Target, a putative metal-dependent hydrolase from an Acidobacteriota bacterium: MNPKQREEFISQIERFPAELEKTVGGLGEAQLESRYREGSWTVRQVVHHLADSHANAYIRMKMALTEDKPTIKPYDQDAWSELEDARKLPLGSSLDVLRGLHHRWTVLMRSMPAGAWSRRLIHPERGEMTLEEILEVYRNHGQKHLEHVRAALGK

Starting binder: MTKAQKKFRTEIRRTVFQLLKSHAKKNPGADPDELFELAKKDLLEFYEDYKKSGNTLFSSEEFLKIINSAIRDYMDFYYGDNGPYEIKE

Co-folded model of the target and the binder:
């Protein structure tokens, strides 16, 4: 990834919370419980998952910037998606988390010298990953989930 | 879960991720549905090998749930797709 592509991905991550909020703003319960395909999570679960997943990614990036190849702890995203705050909660708190989180996250990413993007973390299940790979994965993760939310809503 | 179960669960999930990653590398551009179909035989063999091993650290039902959870985690992580990817007996 060249510096221009990296900045474009950071900018997409920066804009993501506002794009999500525009997409899911003002939804009723039937829409929140809708799915983009049979067996997928509901729109509600996806939004809360995004907050949880991106908070973990943010913390992991800080660990990799401050420790030498830290081993991160995975979490059970299926089990988390069934917890009360993912299953039943209105979206507002997770949208607020994403807004604050993505601001701090992109400030952090833009502060990184070019060499820091080669720093690594160890995922016990996925192996070693560079921070540049993490940037690419989470830019894609946000955009793909947004596509699925739009599909579930017929947008 | 016991310490032994936690360690083995991590190893099971690592194997699933490696199988999916190997197929993804061999088939660049495969979408998650195509990737799942390409990996399905290997995933089923992994499950069948466990059943034949006599290992009782997890029941065969528990082992299968761990495999299927790992498939879904892989698809979410790389494709943002939490569809119902699962192998069945």
């Amino acid at each position: 990834m060249n510096p221009k592509q990296r900045e474009e991905f950071i900018s997409q991550i920066e804009r993501f919370p506002a794009e999500l909020e525009k997409t899911v703003g003002g939804l009723g319960e039937a829409q929140l419980e809708s799915r983009y395909r049979e067996g997928s999570w509901t729109v509600r679960q996806v939004v809360h998952h995004l907050a949880d997943s991106h908070a973990n990614a943010y913390i992991r990036m800080k660990m990799a910037l401050t420790e030498d190849k830290p081993t991160i702890k995975p979490y059970d995203q299926d089990a988390w998606s069934e917890l009360e705050d993912a299953r039943k909660l209105p979206l507002g708190s997770s949208l607020d988390v994403l807004r604050g989180l993505h601001h701090r996250w992109t400030v952090l990413m833009r502060s990184m010298p070019a060499g820091a993007w080669s720093r690594r973390l160890i995922h016990p299940e996925r192996g070693e990953m560079t921070l540049e790979e993490i940037l690419e994965v989470y830019r894609n993760h946000g955009q793909k989930h947004l596509e699925h939310v739009r599909a579930a809503l017929g947008k | 879960m016991t310490k032994a179960q936690k360690k083995f669960r991590t190893e099971i999930r690592r194997t699933v991720f490696q199988l999916l990653k190997s197929h993804a590398k061999k088939n660049p551009g495969a979408d998650p549905d195509e990737l799942f179909e390409l990996a399905k035989k290997d995933l089923l063999e992994f499950y069948e090998d466990y059943k034949k091993s006599g290992n009782t650290l997890f029941s065969s039902e528990e082992f299968l749930k761990i495999i299927n959870s790992a498939i879904r985690d892989y698809m979410d992580f790389y494709y943002g797709d939490n569809g119902p990817y699962e192998i069945k007996e």

All structures and outcomes below were computed, not measured, and remain unverified predictions.

## Mutant 1: Arg14His + Asp33Glu + Arg72His + Asp81Glu

In the starting binder, the first parent, Arg14 hydrogen-bonded to the backbone of target Pro124, and Arg72 formed a salt bridge with target Asp78. Binder Asp33 and Asp81 both paired with target Arg37. Computed against the parent, the mutant was strongly negative for binding. His14 bonded to the backbone of target Glu125 and His72 to target Asp78, but the salt bridges from positions 33, 72 and 81 were gone. Weaker charge pairing was a plausible cause, although no mutation was isolated.

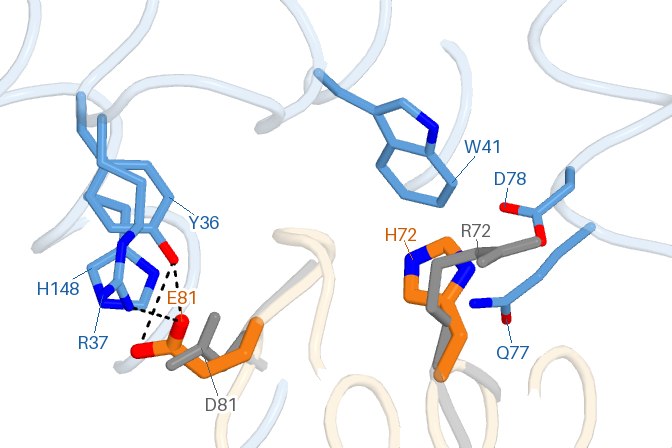
Asp81Glu and Arg72His near target Tyr36, Arg37, Asp78 and His148, with old side chains in gray, new ones in orange and target residues in blue. These views use one predicted model apiece and draw its polar contacts as dashes; only those that persist from model to model count as bonds in the text.

## Mutant 2: Thr10Trp

Binder Thr10, in helix 1, only grazed target Pro124 and Glu125. Placed in the parent, Thr10Trp seemed unfavorable to predicted binding. The indole packed against both loop residues, so added contact did not bring a gain. A bulky ring may have been a poor match beside the charged glutamate.

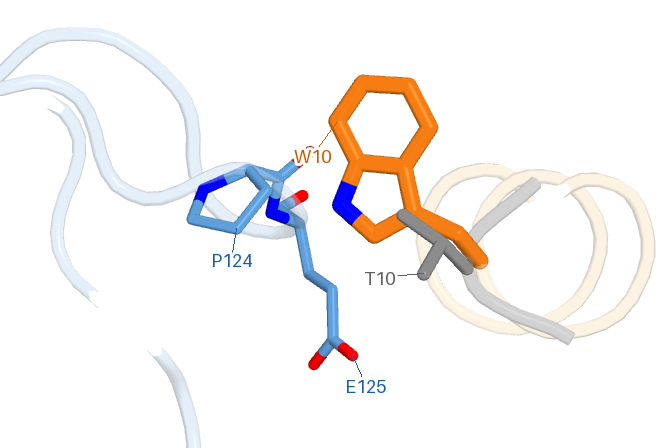
Thr10Trp beside target Pro124 and Glu125.

## Mutant 3: Ser69Asp + Arg72Phe + Tyr78Pro + Asn82Glu

In binder helix 3, Ser69 lay at the fringe of target Asp76 and Asp78, Arg72 paired with target Asp78, and Tyr78 rested on target Val137. Binder Asn82, in the following loop, packed against target Trp41 and bonded to its backbone. After these mutations, predicted affinity was far lower. No reliable bound arrangement emerged. Proline could have distorted the helix, and exchanging positive for negative charge near the target aspartates could have been repulsive.

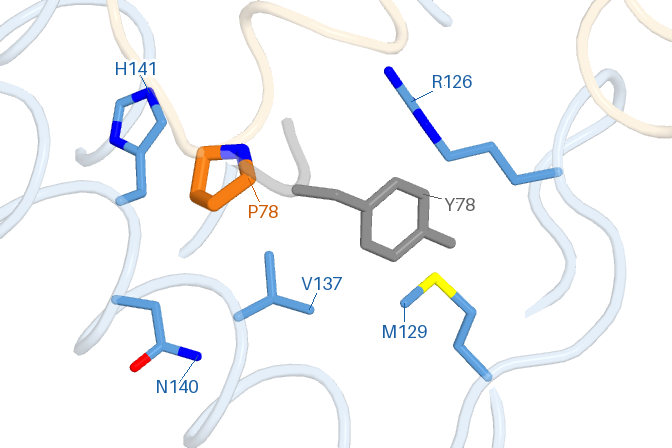
Tyr78Pro, overlaid on the parent's pose, near target Arg126, Met129, Val137 and His141.

## Mutant 4: Phe77Lys

Binder Phe77, in helix 3, lay against target Arg126, Met129, Val137 and Tyr138. Incorporating Phe77Lys was predicted to leave affinity essentially unaltered. Lysine lost target Met129, kept the other contacts and hydrogen-bonded to target Tyr138. Its aliphatic stem apparently substituted for the ring, suggesting that this patch did not require an aromatic residue.

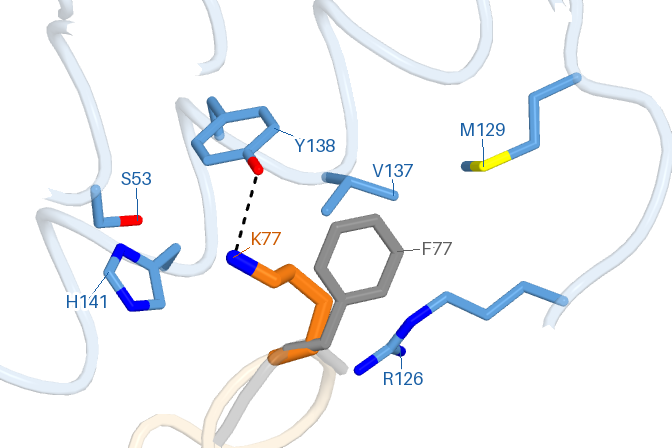
Phe77Lys among target Arg126, Met129, Val137 and Tyr138.

## Mutant 5: Lys3Pro + Lys65Glu + Phe77Leu + Asn82Pro

Binder Lys3 and Lys65 had no persistent target contacts, whereas Phe77 covered the patch around target Val137 and Asn82 engaged target Trp41. For this mutant, predicted binding was higher, and it became the parent.

Leu77 packed against target Arg126, Val137 and Tyr138, and Pro82 stayed on target Trp41 without the hydrogen bond. Pro3 and Glu65 remained outside the interface. Binder Asp81 gained packing against target Tyr36, while binder Asp73 came close to the like-charged target Glu125. Leucine may have fitted well and proline may have stiffened the loop, but their contributions could not be separated.

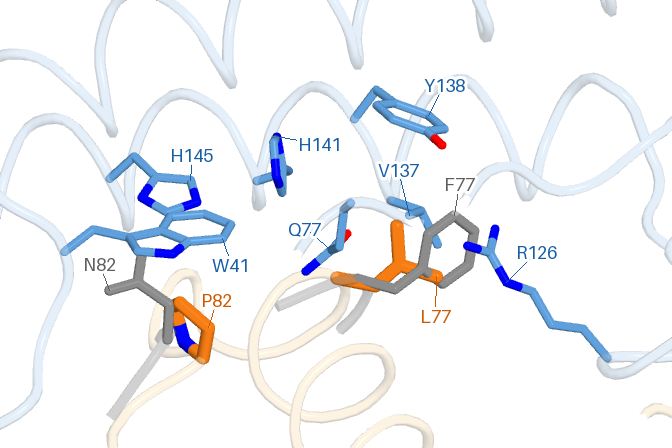
Phe77Leu and Asn82Pro with target Trp41, Arg126, Val137 and Tyr138.

## Mutant 6: Ser69Glu + Tyr79Leu

In helix 3, binder Ser69 made marginal contact with target Asp78, as did binder Tyr79 with target Lys144 and His148. In the model, this mutant looked like a large step backward. It could not be placed on the target with confidence. As in mutant 3, an acid at position 69 may have repelled target Asp78; alternatively, the ring at 79 may have supported the binder's fold.

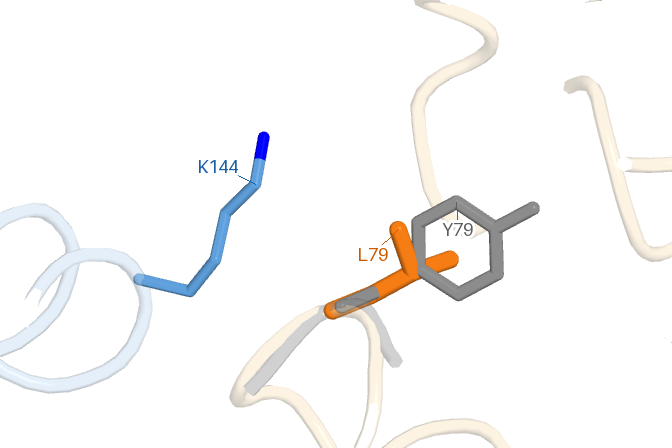
Tyr79Leu near target Lys144.

## Mutant 7: Asp73Met + Tyr78Phe

Binder Asp73 hydrogen-bonded to target Gln77 but sat near the acidic target Asp78 and Glu125. Binder Tyr78 brushed target Met129 and Val137. Computed against the parent, the pair was negative for binding. Met73 made only glancing contacts, and Phe78 scarcely reached target Val137. Losing the hydrogen bond may have outweighed any relief from repulsion, although the missing tyrosine hydroxyl could also have mattered.

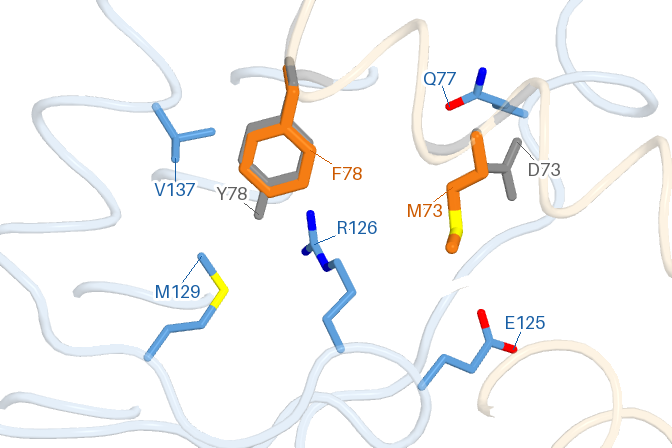
Asp73Met and Tyr78Phe near target Gln77, Glu125, Met129 and Val137.

## Mutant 8: Arg13Lys

Binder Arg13, in helix 1, packed against target Glu125 and formed a salt bridge with it. Arg13Lys appeared favorable to predicted binding and was carried forward. Lysine kept both interactions, so the contacts did not explain the gain. Its smaller charged tip may simply have suited the site better.

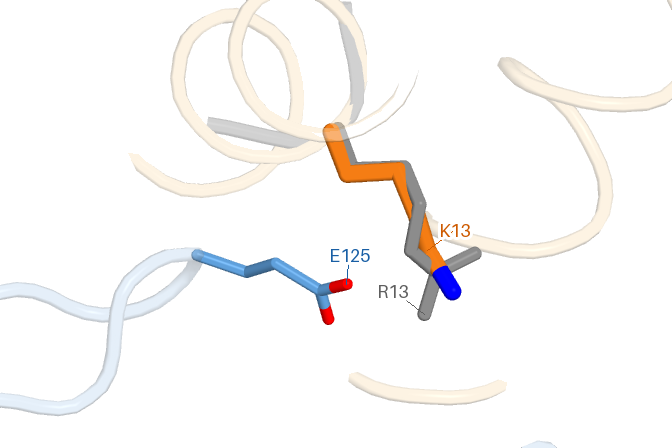
Arg13Lys beside target Glu125.

## Mutant 9: Tyr79Phe + Glu86Lys

Binder Tyr79 lightly touched target Lys144 and His148, and Glu86, in the C-terminal loop, had no lasting target partner. After these mutations, predicted affinity was higher, and both entered the parent.

Neither position gained contacts, but others rearranged. Binder Arg72 bonded to the backbone of target Gly39. Binder Asp76 gained packing with target Trp41 and a hydrogen bond to target Gln77, while losing packing with target His49. Binder Asp81 gave up its hydrogen bond to target Tyr36 and its salt bridge with target Arg37. The benefit was probably indirect and could not be assigned to either mutation.

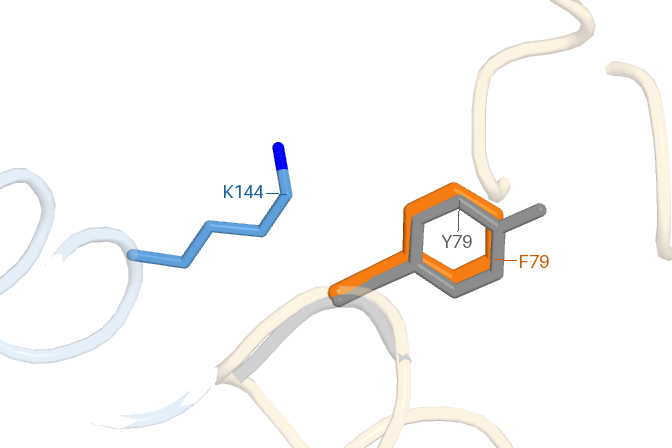
Tyr79Phe near target Lys144.

## Mutant 10: Lys13Asn + Asp73Ile

Binder Lys13 paired with target Glu125, while binder Asp73 lay near that glutamate and target Asp78. Incorporating both mutations was predicted to reduce affinity sharply. The model found no dependable binding mode. Asparagine removed the charge needed for the salt bridge, and β-branched isoleucine may have suited helix 3 poorly.

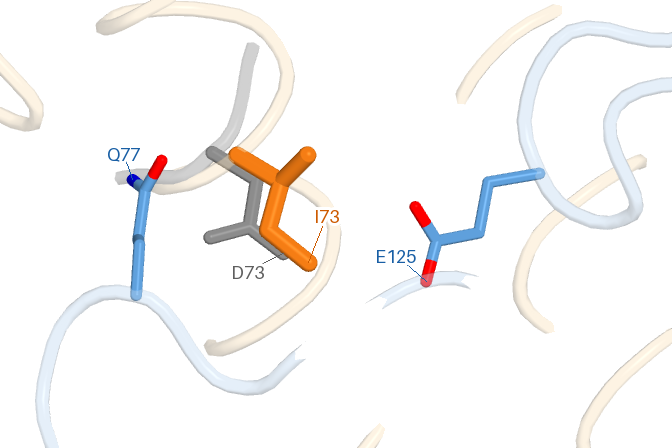
Asp73Ile near target Gln77 and Glu125.

## Mutant 11: Arg14Trp

Binder Arg14 bonded to the backbone of target Pro124 and leaned on target Glu125. For Arg14Trp, predicted binding was steady, and the parent was retained. Tryptophan kept the packing but lost the hydrogen bond, while binder Gln18 gained one to the backbone of target Arg126. These changes may have offset each other.

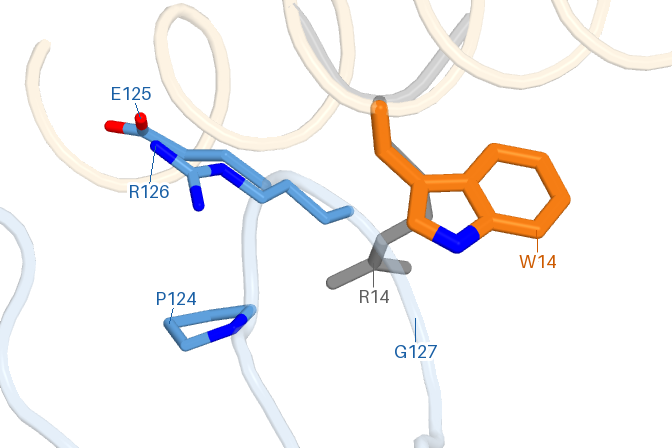
Arg14Trp beside target Pro124, Glu125, Arg126 and Gly127.

## Mutant 12: Leu77Ile

Binder Leu77 sat against target Arg126, Val137 and Tyr138. In the model, the Leu77Ile mutant looked like a wash, and leucine stayed. Isoleucine preserved those contacts and also reached target His141. Together with the earlier lysine result, this suggested that the patch accepted varied shapes with enough nonpolar surface.

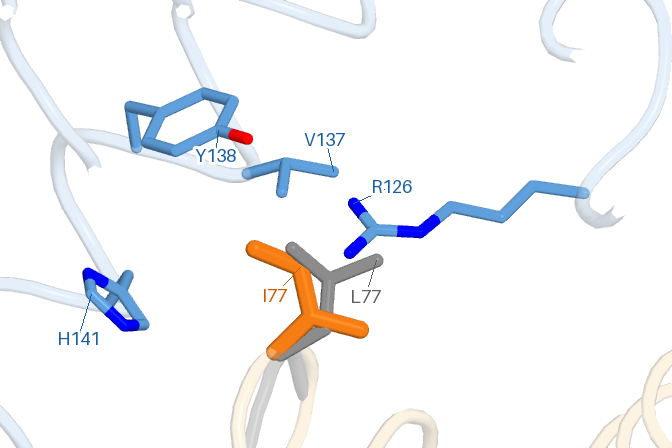
Leu77Ile among target Arg126, Val137, Tyr138 and His141.

## Mutant 13: Asp33Ser + Arg72Lys + Leu77Thr + Asp81Asn

Binder Asp33 paired with target Arg37, Arg72 engaged target Gly39 and Asp78, and Leu77 covered the target Val137 patch. Binder Asp81 bonded to target Ser40 and packed against target Tyr36 and His148. Computed against the parent, the combination was strongly negative for binding. The binder shifted on the target: Ser33, Lys72 and Asn81 held no stable contacts, and Thr77 lost target Tyr138. New contacts from helix 1 apparently could not offset the simultaneous loss of these anchors.

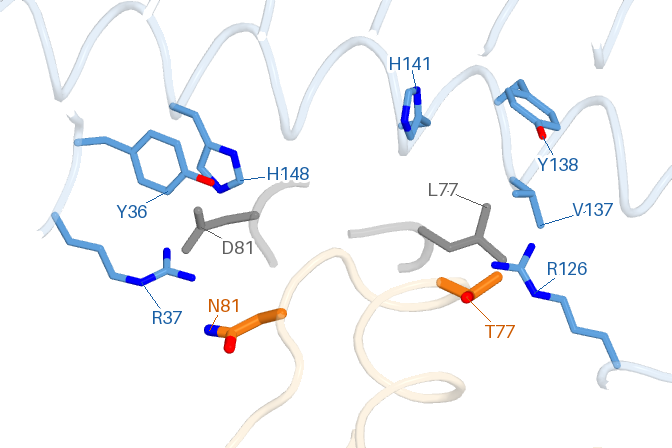
Leu77Thr and Asp81Asn with target Tyr36, Arg37, Arg126, Val137, Tyr138 and His148.

## Mutant 14: Lys13Tyr

Binder Lys13 provided both packing and a salt bridge to target Glu125. Placed in the parent, Lys13Tyr seemed highly unfavorable to predicted binding. Tyrosine kept only the packing. Binder Arg9 took up a salt bridge with target Glu125, and binder Asp81 with target Arg37, without rescuing the mutant. The positive charge therefore appeared to be needed at position 13 itself.

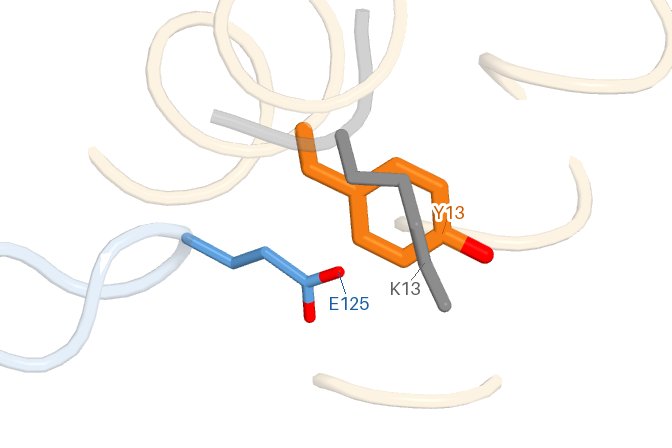
Lys13Tyr beside target Glu125.

## Mutant 15: Asp33Val

Binder Asp33, in helix 2, formed a salt bridge with target Arg37. After Asp33Val, predicted affinity was much lower. Valine made no sustained target contact. Binder Asp81 switched from target Ser40 to target Tyr36 and Arg37, and the hydrogen bonds from binder Arg72 to target Gly39 and binder Asp76 to target Gln77 disappeared. The Asp33 salt bridge may thus have held the target loop in register with the binder.

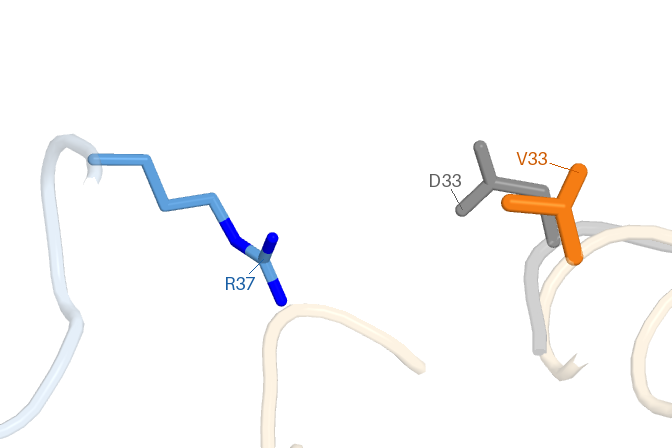
Asp33Val near target Arg37.

## Mutant 16: Phe17Ser + Arg72Tyr + Asp73Glu + Phe79Glu

Binder Phe17, in helix 1, rested on target Arg126, and binder Arg72 held target Gly39 and Asp78. Binder Asp73 lay near target acids, and Phe79 skimmed target Lys144 and His148. Incorporating these mutations was predicted to reduce affinity greatly. No credible complex was obtained. Removal of both phenylalanine rings and of the charge at 72 were all possible causes.

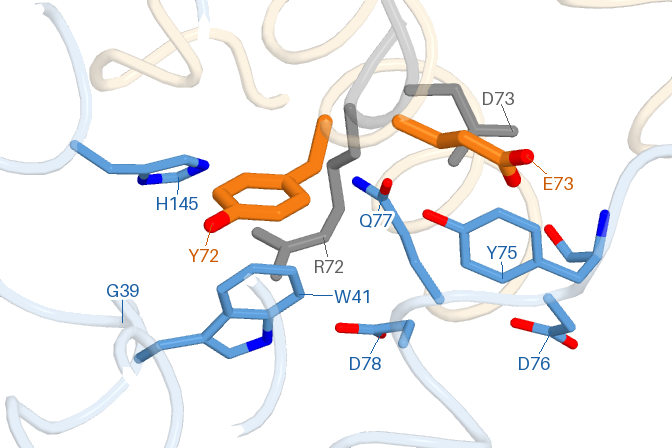
Arg72Tyr and Asp73Glu near target Gly39, Trp41, Gln77 and Asp78.

## Mutant 17: Asp76Leu

Binder Asp76, in helix 3, hydrogen-bonded to target His49, Gln77, His141 and His145 and packed against target Trp41 and Gln77. For Asp76Leu, predicted binding was far lower. Leucine kept the packing but none of the hydrogen bonds, and binder Asp33 and Arg72 lost their links to target Arg37 and Gly39, respectively. The histidine cluster probably required a polar acceptor, which a hydrocarbon of similar size could not supply.

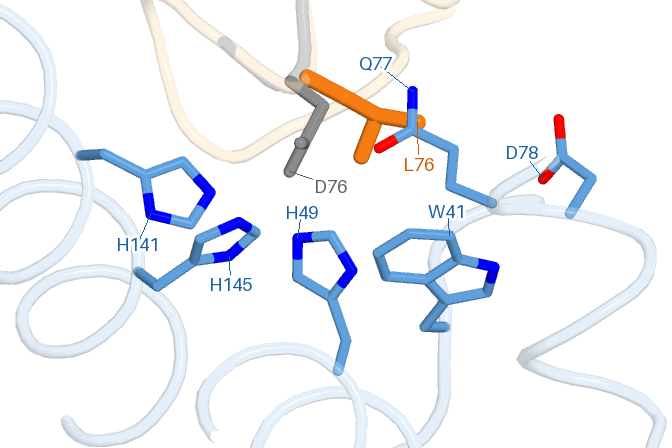
Asp76Leu among target Trp41, His49, Gln77, His141 and His145.

## Mutant 18: Lys13Asn

Binder Lys13, the salt-bridge partner of target Glu125, was here replaced by asparagine with Asp73 left intact. In the model, the mutant looked like a major step backward. Asn13 still packed against target Glu125 and hydrogen-bonded to it, while binder Asp81 lost its bond to target Ser40. A neutral hydrogen bond apparently could not replace the ion pair, and this mutation alone could have accounted for much of the loss in mutant 10.

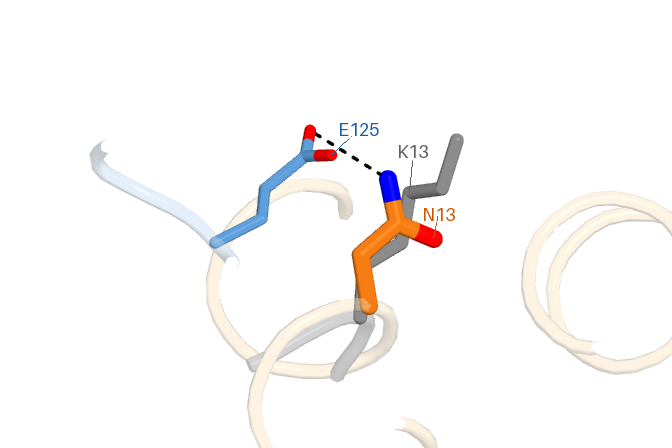
Lys13Asn beside target Glu125.

## Best design and target preferences

The best design was mutant 9, which carried Lys3Pro + Arg13Lys + Lys65Glu + Phe77Leu + Tyr79Phe + Asn82Pro + Glu86Lys. It had a confidently modelled interface and was predicted to bind far better than the starting binder.

Final binder: MTPAQKKFRTEIKRTVFQLLKSHAKKNPGADPDELFELAKKDLLEFYEDYKKSGNTLFSSEEFLEIINSAIRDYMDLYFGDPGPYKIKE

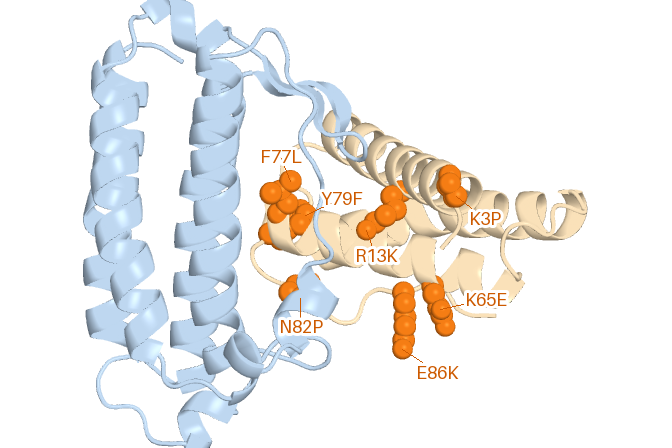
The final complex, with the target in pale blue, the binder in pale orange and side chains that differ from the start as orange spheres.

The predictions favored charged anchors at specific binder positions: aspartate at 76 for target His49, His141 and His145; aspartate at 33 for target Arg37; and a cation at 13, preferably lysine, for target Glu125. Arg72, facing target Gly39 and Asp78, and Asp81, against target Tyr36, Ser40 and His148, also appeared worth keeping, although they were changed only in combinations.

Around these anchors, the favored design placed a medium-sized hydrophobic residue, leucine or isoleucine, at 77 against target Arg126, Val137 and Tyr138. Binder Phe17 rested on target Arg126 and Pro82 on target Trp41, while the backbone of binder Gly80 bonded to target His145 and His148. Position 14 accepted either arginine or tryptophan.

The predictions argued against neutral replacements at 13, 33 or 76 and against tryptophan at 10. On the weaker evidence of combined mutations, they also disfavored acids at 69, hydrophobic residues at 73, proline within helix 3 and loss of the aromatic ring at 79.